Scientist: The target is RNA polymerase subunit sigma-70 from Pseudidiomarina, possibly a single domain of it: MMPDQTQQRYLQLQPHVPGARVLAEQLLNCSQRAADMVQDALEKALTTQHFPAREKTKAWFLQVVRNRCLDELRHLQRLTNDTDLAEPAAETWSAERQQQQNLVQRALAQLSAEQRDLLVLREFNDCSYADIAIIMGIPAGTVMSGLHRARLALRHKLQRQMGVDHEPTN

The starting binder is a nanobody: QVQLQESGGGLVQAGGSLRLSCAASGSGYRFLDTGWYRQAPGKQRELVAVILFGLTVYADSVKGRFTISRDNAKNTVYLQMDSLRPEDTAVYYCNADVGGPGSRDYWGQGTQVTVSS

Folding the sequences together gives this model.
């Protein structure tokens, strides 16, 4: 009945797709699954009867994407418990990328999933503390202290990775 | 997509300074992280300095001598290298990871820094 409504929603959501993709990639560690989850979230958003007000659209969409990713993780865990399910090696995210970016990616992998979520939502998606609290389902005070701890943890992990083979002489 | 172009390398005497620049071209992207790597002859590429989620982190071998910075208006990252030593001789590469579709990891072509004793 209203094709302009679908187009209007798409235009509101499109600016947030890159940030949603990064969030999904950090949760799933798989580019293809991340793309699939973001596409699923877009389809849900375009057809829902409860589309949010414009000023809440970013946080709502990121929450939909995050929840879809968490559902996928739970599904994969059930399959792993029932079968030896190996995740396919993503060509770009594969050994070649690991060889070229190993220190930074190893440091990020040593953070908890919650810490990576906080950093991606705050630093890449520019979400407010209040929005992050809603997206992650945690108290607003926890967001601020969690971000502080996540930043310190990341600094520590990076410094350790960078210093292993090249001790300073100064 | 995103293309990275380094500049500012060259030959310098020990104790001298250089400033490397890495300009990013391409629209619609923000850097998730940006950094400088170097590779000396016969050695593996090593991370020298990085800006990641607003944090700056340095390899121990360059702390206090090198400074990484970013000018968001010019979409450019810099490496200020002071008190240079012959051991800093290497090809320096900038690197950026962006949150756009497709490849997330981009490298420049490298710029030679040579520090003579």
């Amino acid at each position: 009945m209203m094709p302009d409504q679908t187009q209007q929603r798409y235009l509101q959501l499109q600016p947030h797709v890159p940030g949603a993709r990064v969030l999904a990639e950090q949760l799933l560690n798989c580019s293809q699954r991340a793309a699939d989850m973001v596409q699923d979230a877009l389809e849900k958003a375009l057809t829902t009867q409860h589309f949010p007000a414009r000023e809440k659209t970013k946080a709502w969409f990121l929450q939909v994407v995050r929840n879809r990713c968490l559902d996928e993780l739970r599904h994969l865990q059930r399959l792993t418990n029932d079968t030896d399910l190996a995740e396919p090696a993503a060509e770009t995210w594969s050994a070649e990328r690991q060889q070229q970016q190993n220190l930074v990616q190893r440091a990020l992998a040593q953070l908890s999933a919650e810490q990576r979520d906080l950093l991606v939502l705050r630093e890449f998606n520019d979400c407010s503390y209040a929005d992050i609290a809603i997206i992650m389902g945690i108290p607003a005070g926890t967001v601020m202290s969690g971000l502080h701890r996540a930043r310190l943890a990341l600094r520590h992990k990076l410094q350790r990775q960078m210093g292993v083979d090249h001790e300073p002489t100064n | 997509q995103v293309q990275l172009q380094e500049s500012g390398g060259g030959l310098v005497q020990a104790g001298g300074s250089l400033r490397l620049s890495c300009a990013a071209s391409g629209s619609g992207y923000r850097f998730l992280d940006t950094g400088w790597y170097r590779q000396a002859p016969g050695k593996q590429r090593e991370l020298v300095a990085v800006i990641l989620f607003g944090l700056t982190v340095y390899a121990d071998s360059v702390k206090g001598r090198f400074t990484i910075s970013r000018d968001n208006a010019k979409n450019t990252v810099y490496l200020q290298m002071d008190s240079l030593r012959p051991e800093d001789t290497a090809v320096y590469y900038c690197n950026a990871d962006v949150g756009g579709p497709g490849s997330r990891d981009y490298w420049g072509q490298g710029t030679q820094v040579t520090v003579s004793s």

Numbering runs sequentially along each chain, with no antibody scheme. Where do they meet?

Colleague: On a mostly helical surface. The binder's CDR2 rests against hydrophobic target residues, including Val104, Leu108, Leu119, Val120, Leu154 and Leu158. CDR1 meets target Phe124 and Asp126, and CDR3 reaches target Gln101. Nothing here is measured; every structure and outcome is computed.

Scientist: Binder Arg30, in CDR1, forms a salt bridge with target Asp126, lies against target Phe124 and hydrogen-bonds to its backbone. Does p.Arg30Gln favour binding or disfavour it?

Colleague: It is predicted to disfavour it, so Arg30 stays. No reliable pose emerges, but neutral glutamine cannot form the salt bridge, which may explain the loss.

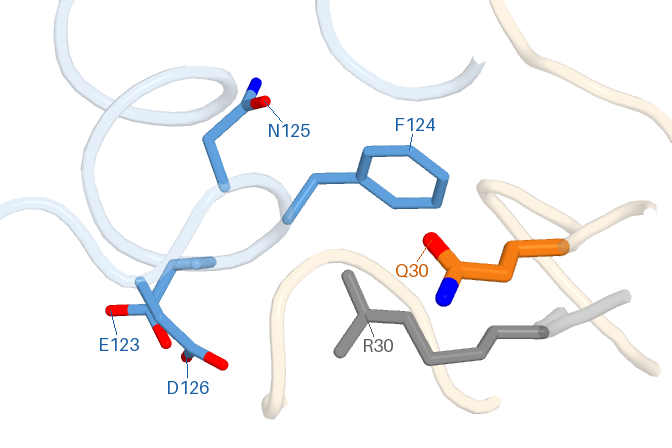
The p.Arg30Gln site, with the old side chain gray, the new one orange, and target Glu123, Phe124 and Asp126 blue. Throughout, dashed lines are the polar contacts of just the one model drawn; only those that persist from model to model count as bonds in the text.

Scientist: One design combines p.Leu32Ile, p.Phe53Ala and p.Tyr58Trp. Leu32 touches target Phe124, Phe53 sits among target Leu108, Leu119, Val120 and Glu123, and Tyr58's backbone bonds to target Gln159. Is it affinity-enhancing, affinity-reducing or neutral?

Colleague: Strongly affinity-reducing in the prediction, and it is dropped. Its placement is uncertain. Alanine probably leaves a hydrophobic patch uncovered, though the other mutations may share the blame.

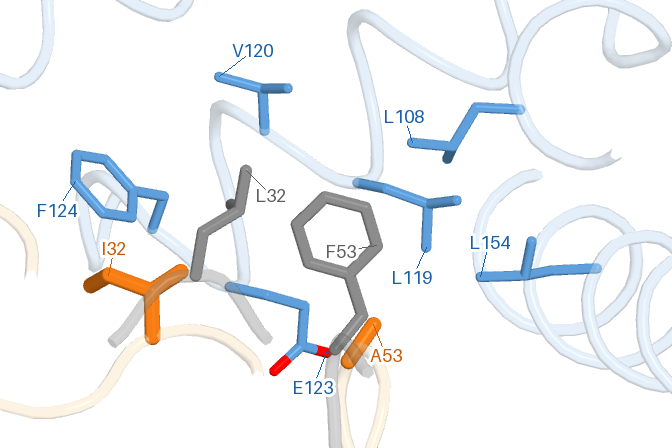
Mutations p.Phe53Ala and p.Leu32Ile, laid onto the earlier pose, with target Leu108, Leu119, Val120 and Phe124.

Scientist: Take p.Leu32Trp alone, replacing that CDR1 leucine beside target Phe124. Is it stronger or weaker than the baseline?

Colleague: Weaker, as modelled, so Leu32 stays. The indole may be too bulky here, but there is no dependable pose to check that against.

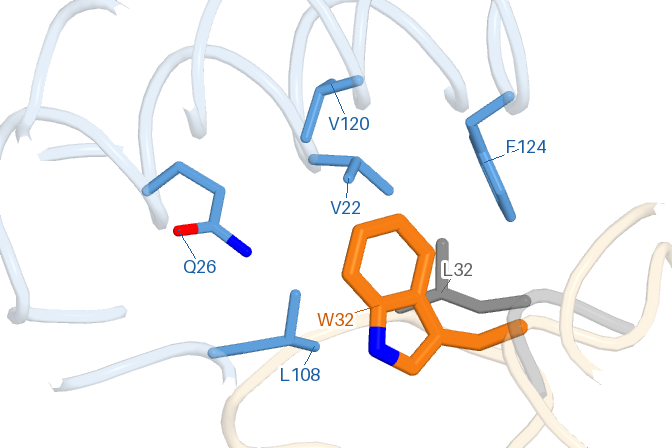
The p.Leu32Trp site with target Val22, Gln26, Leu108, Val120 and Phe124.

Scientist: Binder Asp33, also in CDR1, only grazes target Val104. Is binding favoured by p.Asp33Ser, or disfavoured?

Colleague: Favoured, by prediction, and this becomes the baseline. Serine likewise grazes Val104. Binder Arg30 gains a hydrogen bond to the backbone of target Glu123, while binder Val57 loses contact with target Arg155. Removing a charge beside a hydrophobic residue plausibly lowers the cost of shedding water.

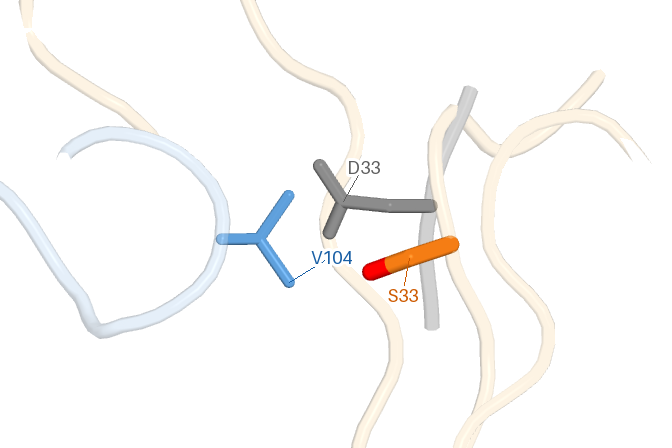
The p.Asp33Ser site with target Val104.

Scientist: Binder Leu52 contacts target Val104, Leu154 and Leu158, while Asp105 in CDR3 now has no stable partner. How would you classify p.Leu52Val with p.Asp105Gln?

Colleague: As affinity-enhancing in the computation, and both carry forward. Val52 keeps target Val104 and Leu154, and binder Gln105 meets target Asn102. Binder Phe53 trades target Leu154 for Phe124, and binder Val57 regains target Arg155. The shorter valine may let CDR2 settle differently, but neither mutation can be credited alone.

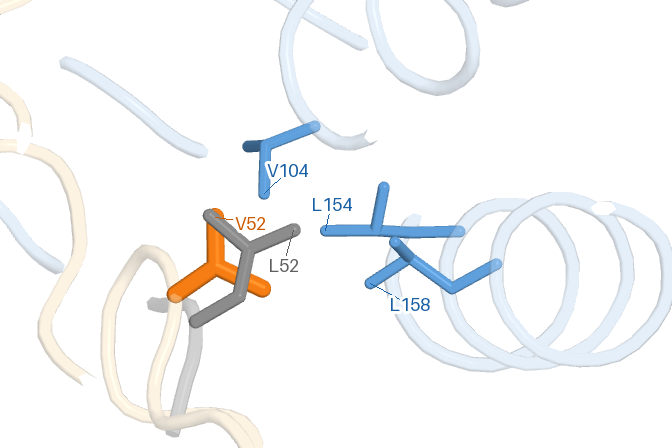
The p.Leu52Val site with target Val104, Leu154 and Leu158.

Scientist: Now p.Phe53Leu, p.Pro101Ala and p.Ser103Gly. Phe53 covers target Leu108, Leu119, Val120, Glu123 and Phe124. In CDR3, Pro101 touches target Asn29 and Cys30, and Ser103 brushes target Gln105. Stronger or weaker?

Colleague: Predicted stronger, and all three enter the baseline. Leu53 keeps those contacts except Phe124, Ala101 and Gly103 keep their predecessors' contacts, and the backbone of binder Gly100 gains a hydrogen bond to target Glu25. Leucine may fit more comfortably, or a more flexible CDR3 may reach that bond more easily.

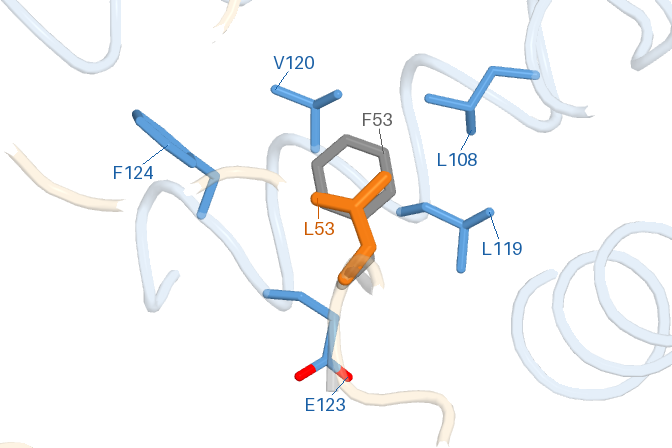
The p.Phe53Leu site with target Leu108, Leu119, Val120, Glu123 and Phe124.

Scientist: Binder Ser33 skims target Val104, and Leu53 occupies the patch around target Leu119. Does p.Ser33Ala with p.Leu53Phe favour binding or disfavour it?

Colleague: The prediction disfavours it, and the baseline stands. Yet Ala33 rests on Val104, Phe53 regains target Phe124, and binder Arg104 forms a salt bridge with target Glu25. These added contacts don't explain the decline.

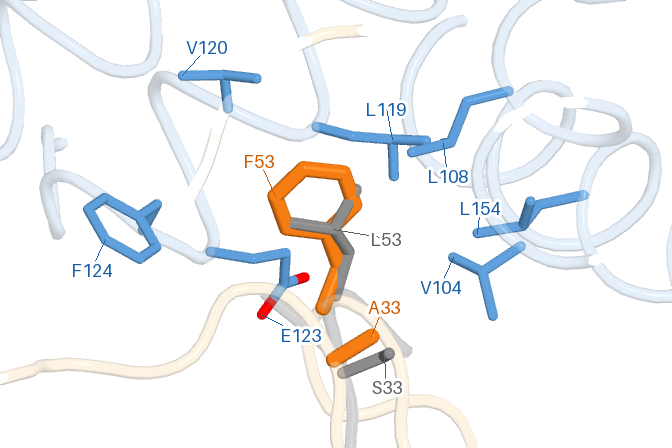
Mutations p.Leu53Phe and p.Ser33Ala with target Val104, Leu108, Leu119 and Phe124.

Scientist: Consider p.Leu53Asp, p.Asp97Asn and p.Gly99Asp. Leu53 fills that same patch, Asp97 hydrogen-bonds to target Gln105, and Gly99 just reaches target Glu25. Enhancing, reducing or neutral?

Colleague: Sharply reducing for predicted affinity, so none is kept. Asp53 forms a salt bridge with target Arg151 but leaves the hydrophobic residues and lies near target Glu123, while Asp99 lies near Glu25. Asn97 bonds to target Asn102 and Gln105, and binder Gly100 loses its backbone bond. Repulsion between acids and lost hydrophobic packing probably outweigh the new bonds.

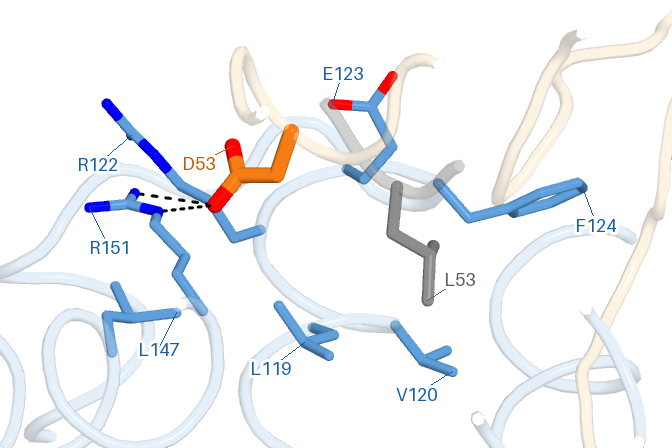
The p.Leu53Asp site with target Leu119, Arg122, Glu123 and Arg151.

Scientist: Binder Val52 contacts target Val104 and Leu154, Leu55 lies along target Leu154 and Arg155, and Gly103 grazes target Gln105. With p.Val52Ala, p.Leu55Phe and p.Gly103Arg, is the design stronger or weaker?

Colleague: Much weaker, as computed, and it is set aside. Ala52 makes only glancing contact, Phe55 keeps the same partners, and Arg103 presses against target Gln105. The binder shifts: Leu53 loses target Val120, and Thr56 loses its backbone bond to target Arg155. Alanine may be too small, or the larger residues may displace the loops.

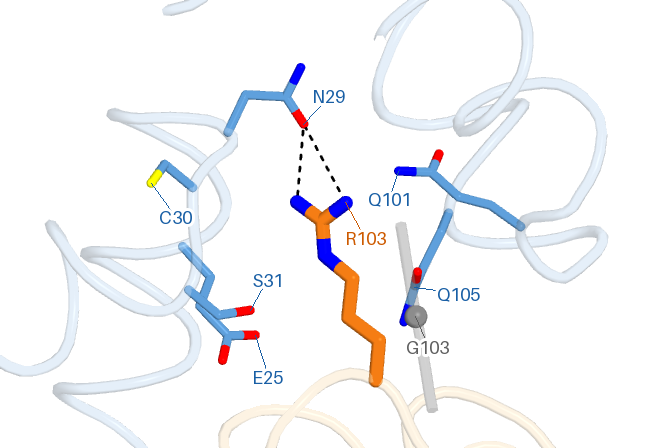
The p.Gly103Arg site with target Glu25, Asn29, Gln101 and Gln105.

Scientist: Binder Gln105 touches and hydrogen-bonds to target Asn102. Does p.Gln105Tyr favour binding or disfavour it?

Colleague: Neither, it seems from the prediction, so glutamine stays. Tyrosine keeps both interactions and also touches target Gln105, but binder Ala101 loses target Asn29 and Cys30. Gain and loss may cancel.

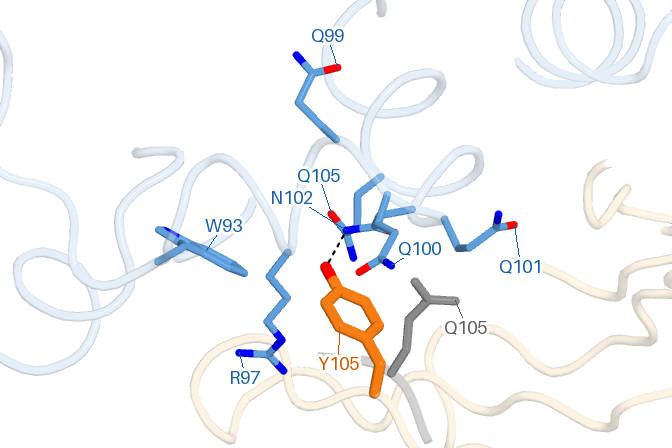
The binder's p.Gln105Tyr site with target Gln101, Asn102 and Gln105.

Scientist: Binder Gly102, in CDR3, lightly contacts target Asn29, Gln101 and Gln105. How does p.Gly102Asn classify?

Colleague: As neutral for modelled affinity, and it is not adopted. The asparagine finds no lasting partner, so it probably has little to offer. Binder Ala101 loses target Cys30 without evident cost.

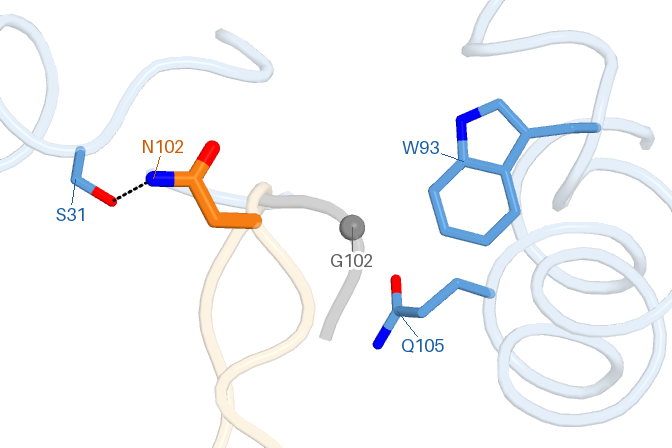
The p.Gly102Asn site with target Ser31, Trp93 and Gln105.

Scientist: Binder Asp97 bonds to target Gln105, and Ala101 rests on target Asn29 and Cys30. Is p.Asp97Gly with p.Ala101Ser stronger or weaker than the baseline?

Colleague: It is expected to be weaker, and neither is kept. Gly97 has no steady contact, while Ser101 bonds to target Asn29 and Gln105 and touches target Leu108 and Ala109. Binder Arg30 loses its salt bridge, and binder Gly100 its bond to target Glu25. CDR3 seems to rearrange at the expense of existing polar anchors.

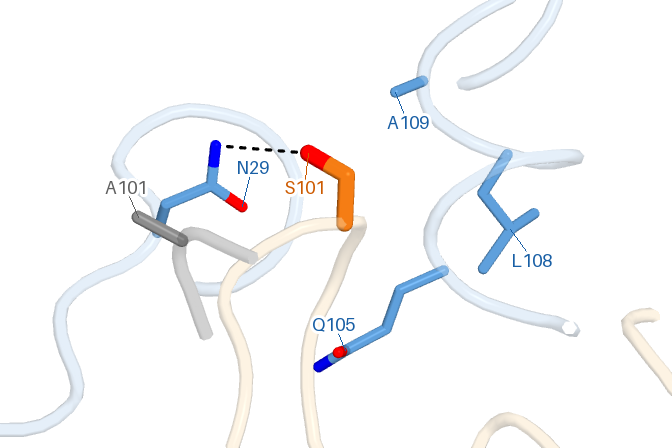
The p.Ala101Ser site, with the old binder laid onto the new pose, beside target Asn29, Gln105, Leu108 and Ala109.

Scientist: Binder Phe31, in CDR1, only brushes target Phe124. Does p.Phe31Met help binding or hinder it?

Colleague: Neither, by prediction, and Phe31 remains. Methionine makes the same faint contact, suggesting that this side chain contributes little to the interface.

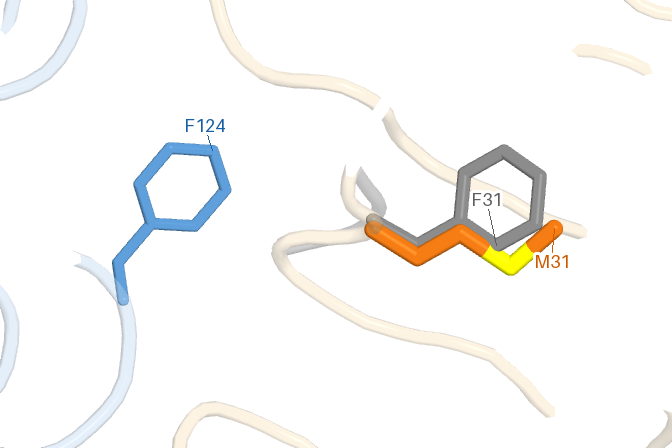
The p.Phe31Met site with target Phe124.

Scientist: Back at binder Gln105, which bonds to target Asn102, is p.Gln105Glu enhancing, reducing or neutral?

Colleague: Predicted neutral, leaving the baseline unchanged. Glutamate keeps the contact and the hydrogen bond. Since glutamine, glutamate and tyrosine fare alike, reaching target Asn102 may matter more than charge.

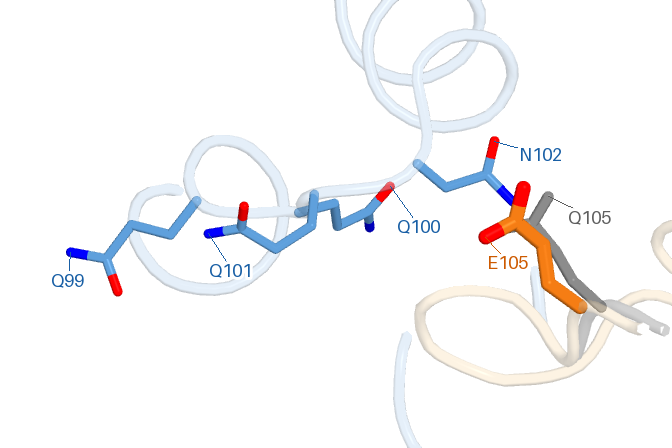
The binder's p.Gln105Glu site with target Gln99, Gln100, Gln101 and Asn102.

Scientist: Binder Leu53 sits among target Leu108, Leu119, Val120 and Glu123, and Gly100's backbone bonds to target Glu25. Is p.Leu53His with p.Gly100Glu stronger or weaker?

Colleague: Far weaker in the prediction, and it is discarded. Without a trustworthy pose, the reasons are conjecture: histidine brings polarity to a hydrophobic patch, and glutamate may repel Glu25 or restrict the loop.

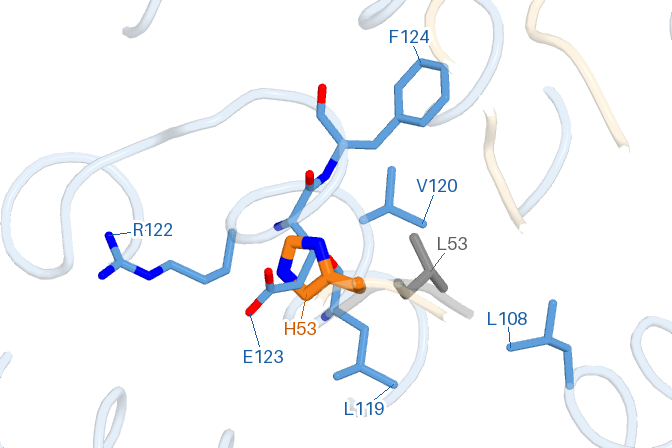
Mutation p.Leu53His, laid onto the earlier pose, with target Leu108, Leu119, Val120 and Glu123.

Scientist: Which design is best overall?

Colleague: The one carrying p.Asp33Ser, p.Leu52Val, p.Phe53Leu, p.Pro101Ala, p.Ser103Gly and p.Asp105Gln. Its interface is confidently modelled, and it is predicted to bind far better than the start: QVQLQESGGGLVQAGGSLRLSCAASGSGYRFLSTGWYRQAPGKQRELVAVIVLGLTVYADSVKGRFTISRDNAKNTVYLQMDSLRPEDTAVYYCNADVGGAGGRQYWGQGTQVTVSS

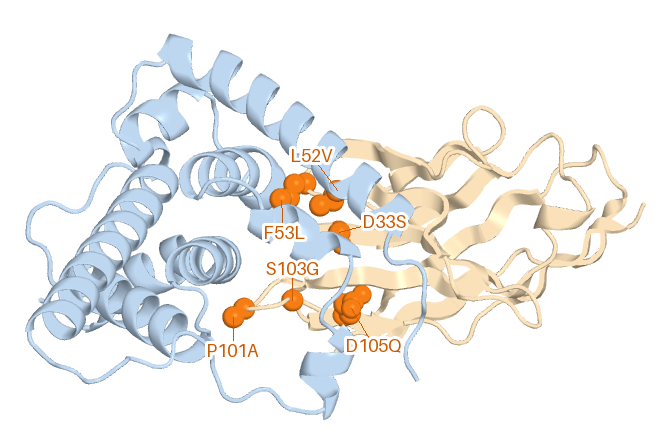
The whole final complex, with the target pale blue, the binder pale orange and side chains that differ from the start as orange spheres.

Scientist: So what does this target want from a binder?

Colleague: The predictions favour a core of medium-sized aliphatic side chains in CDR2. Binder Leu53 covers target Leu108, Leu119 and Val120, while binder Val52, Leu55 and Val57 together cover target Val104, Leu154, Arg155 and Leu158. Framework Leu47 adds contact with target Leu103 and Met162.

Around that core they favour polar anchors: binder Arg30 to target Asp126, binder Asp97 to target Gln105, and backbone bonds from binder Thr56 and Gly100 to target Arg155 and Glu25. They also favour serine over aspartate at binder position 33, small residues at 100 to 103, and a polar side chain at 105 long enough to reach target Asn102.

They argue against giving up binder Arg30 or putting tryptophan at 32. Less certainly, because these mutations come in combinations, they argue against tiny or polar residues at 53, alanine at 52, and acids facing target Glu25 or Glu123. Extra contacts alone do not ensure better predicted binding.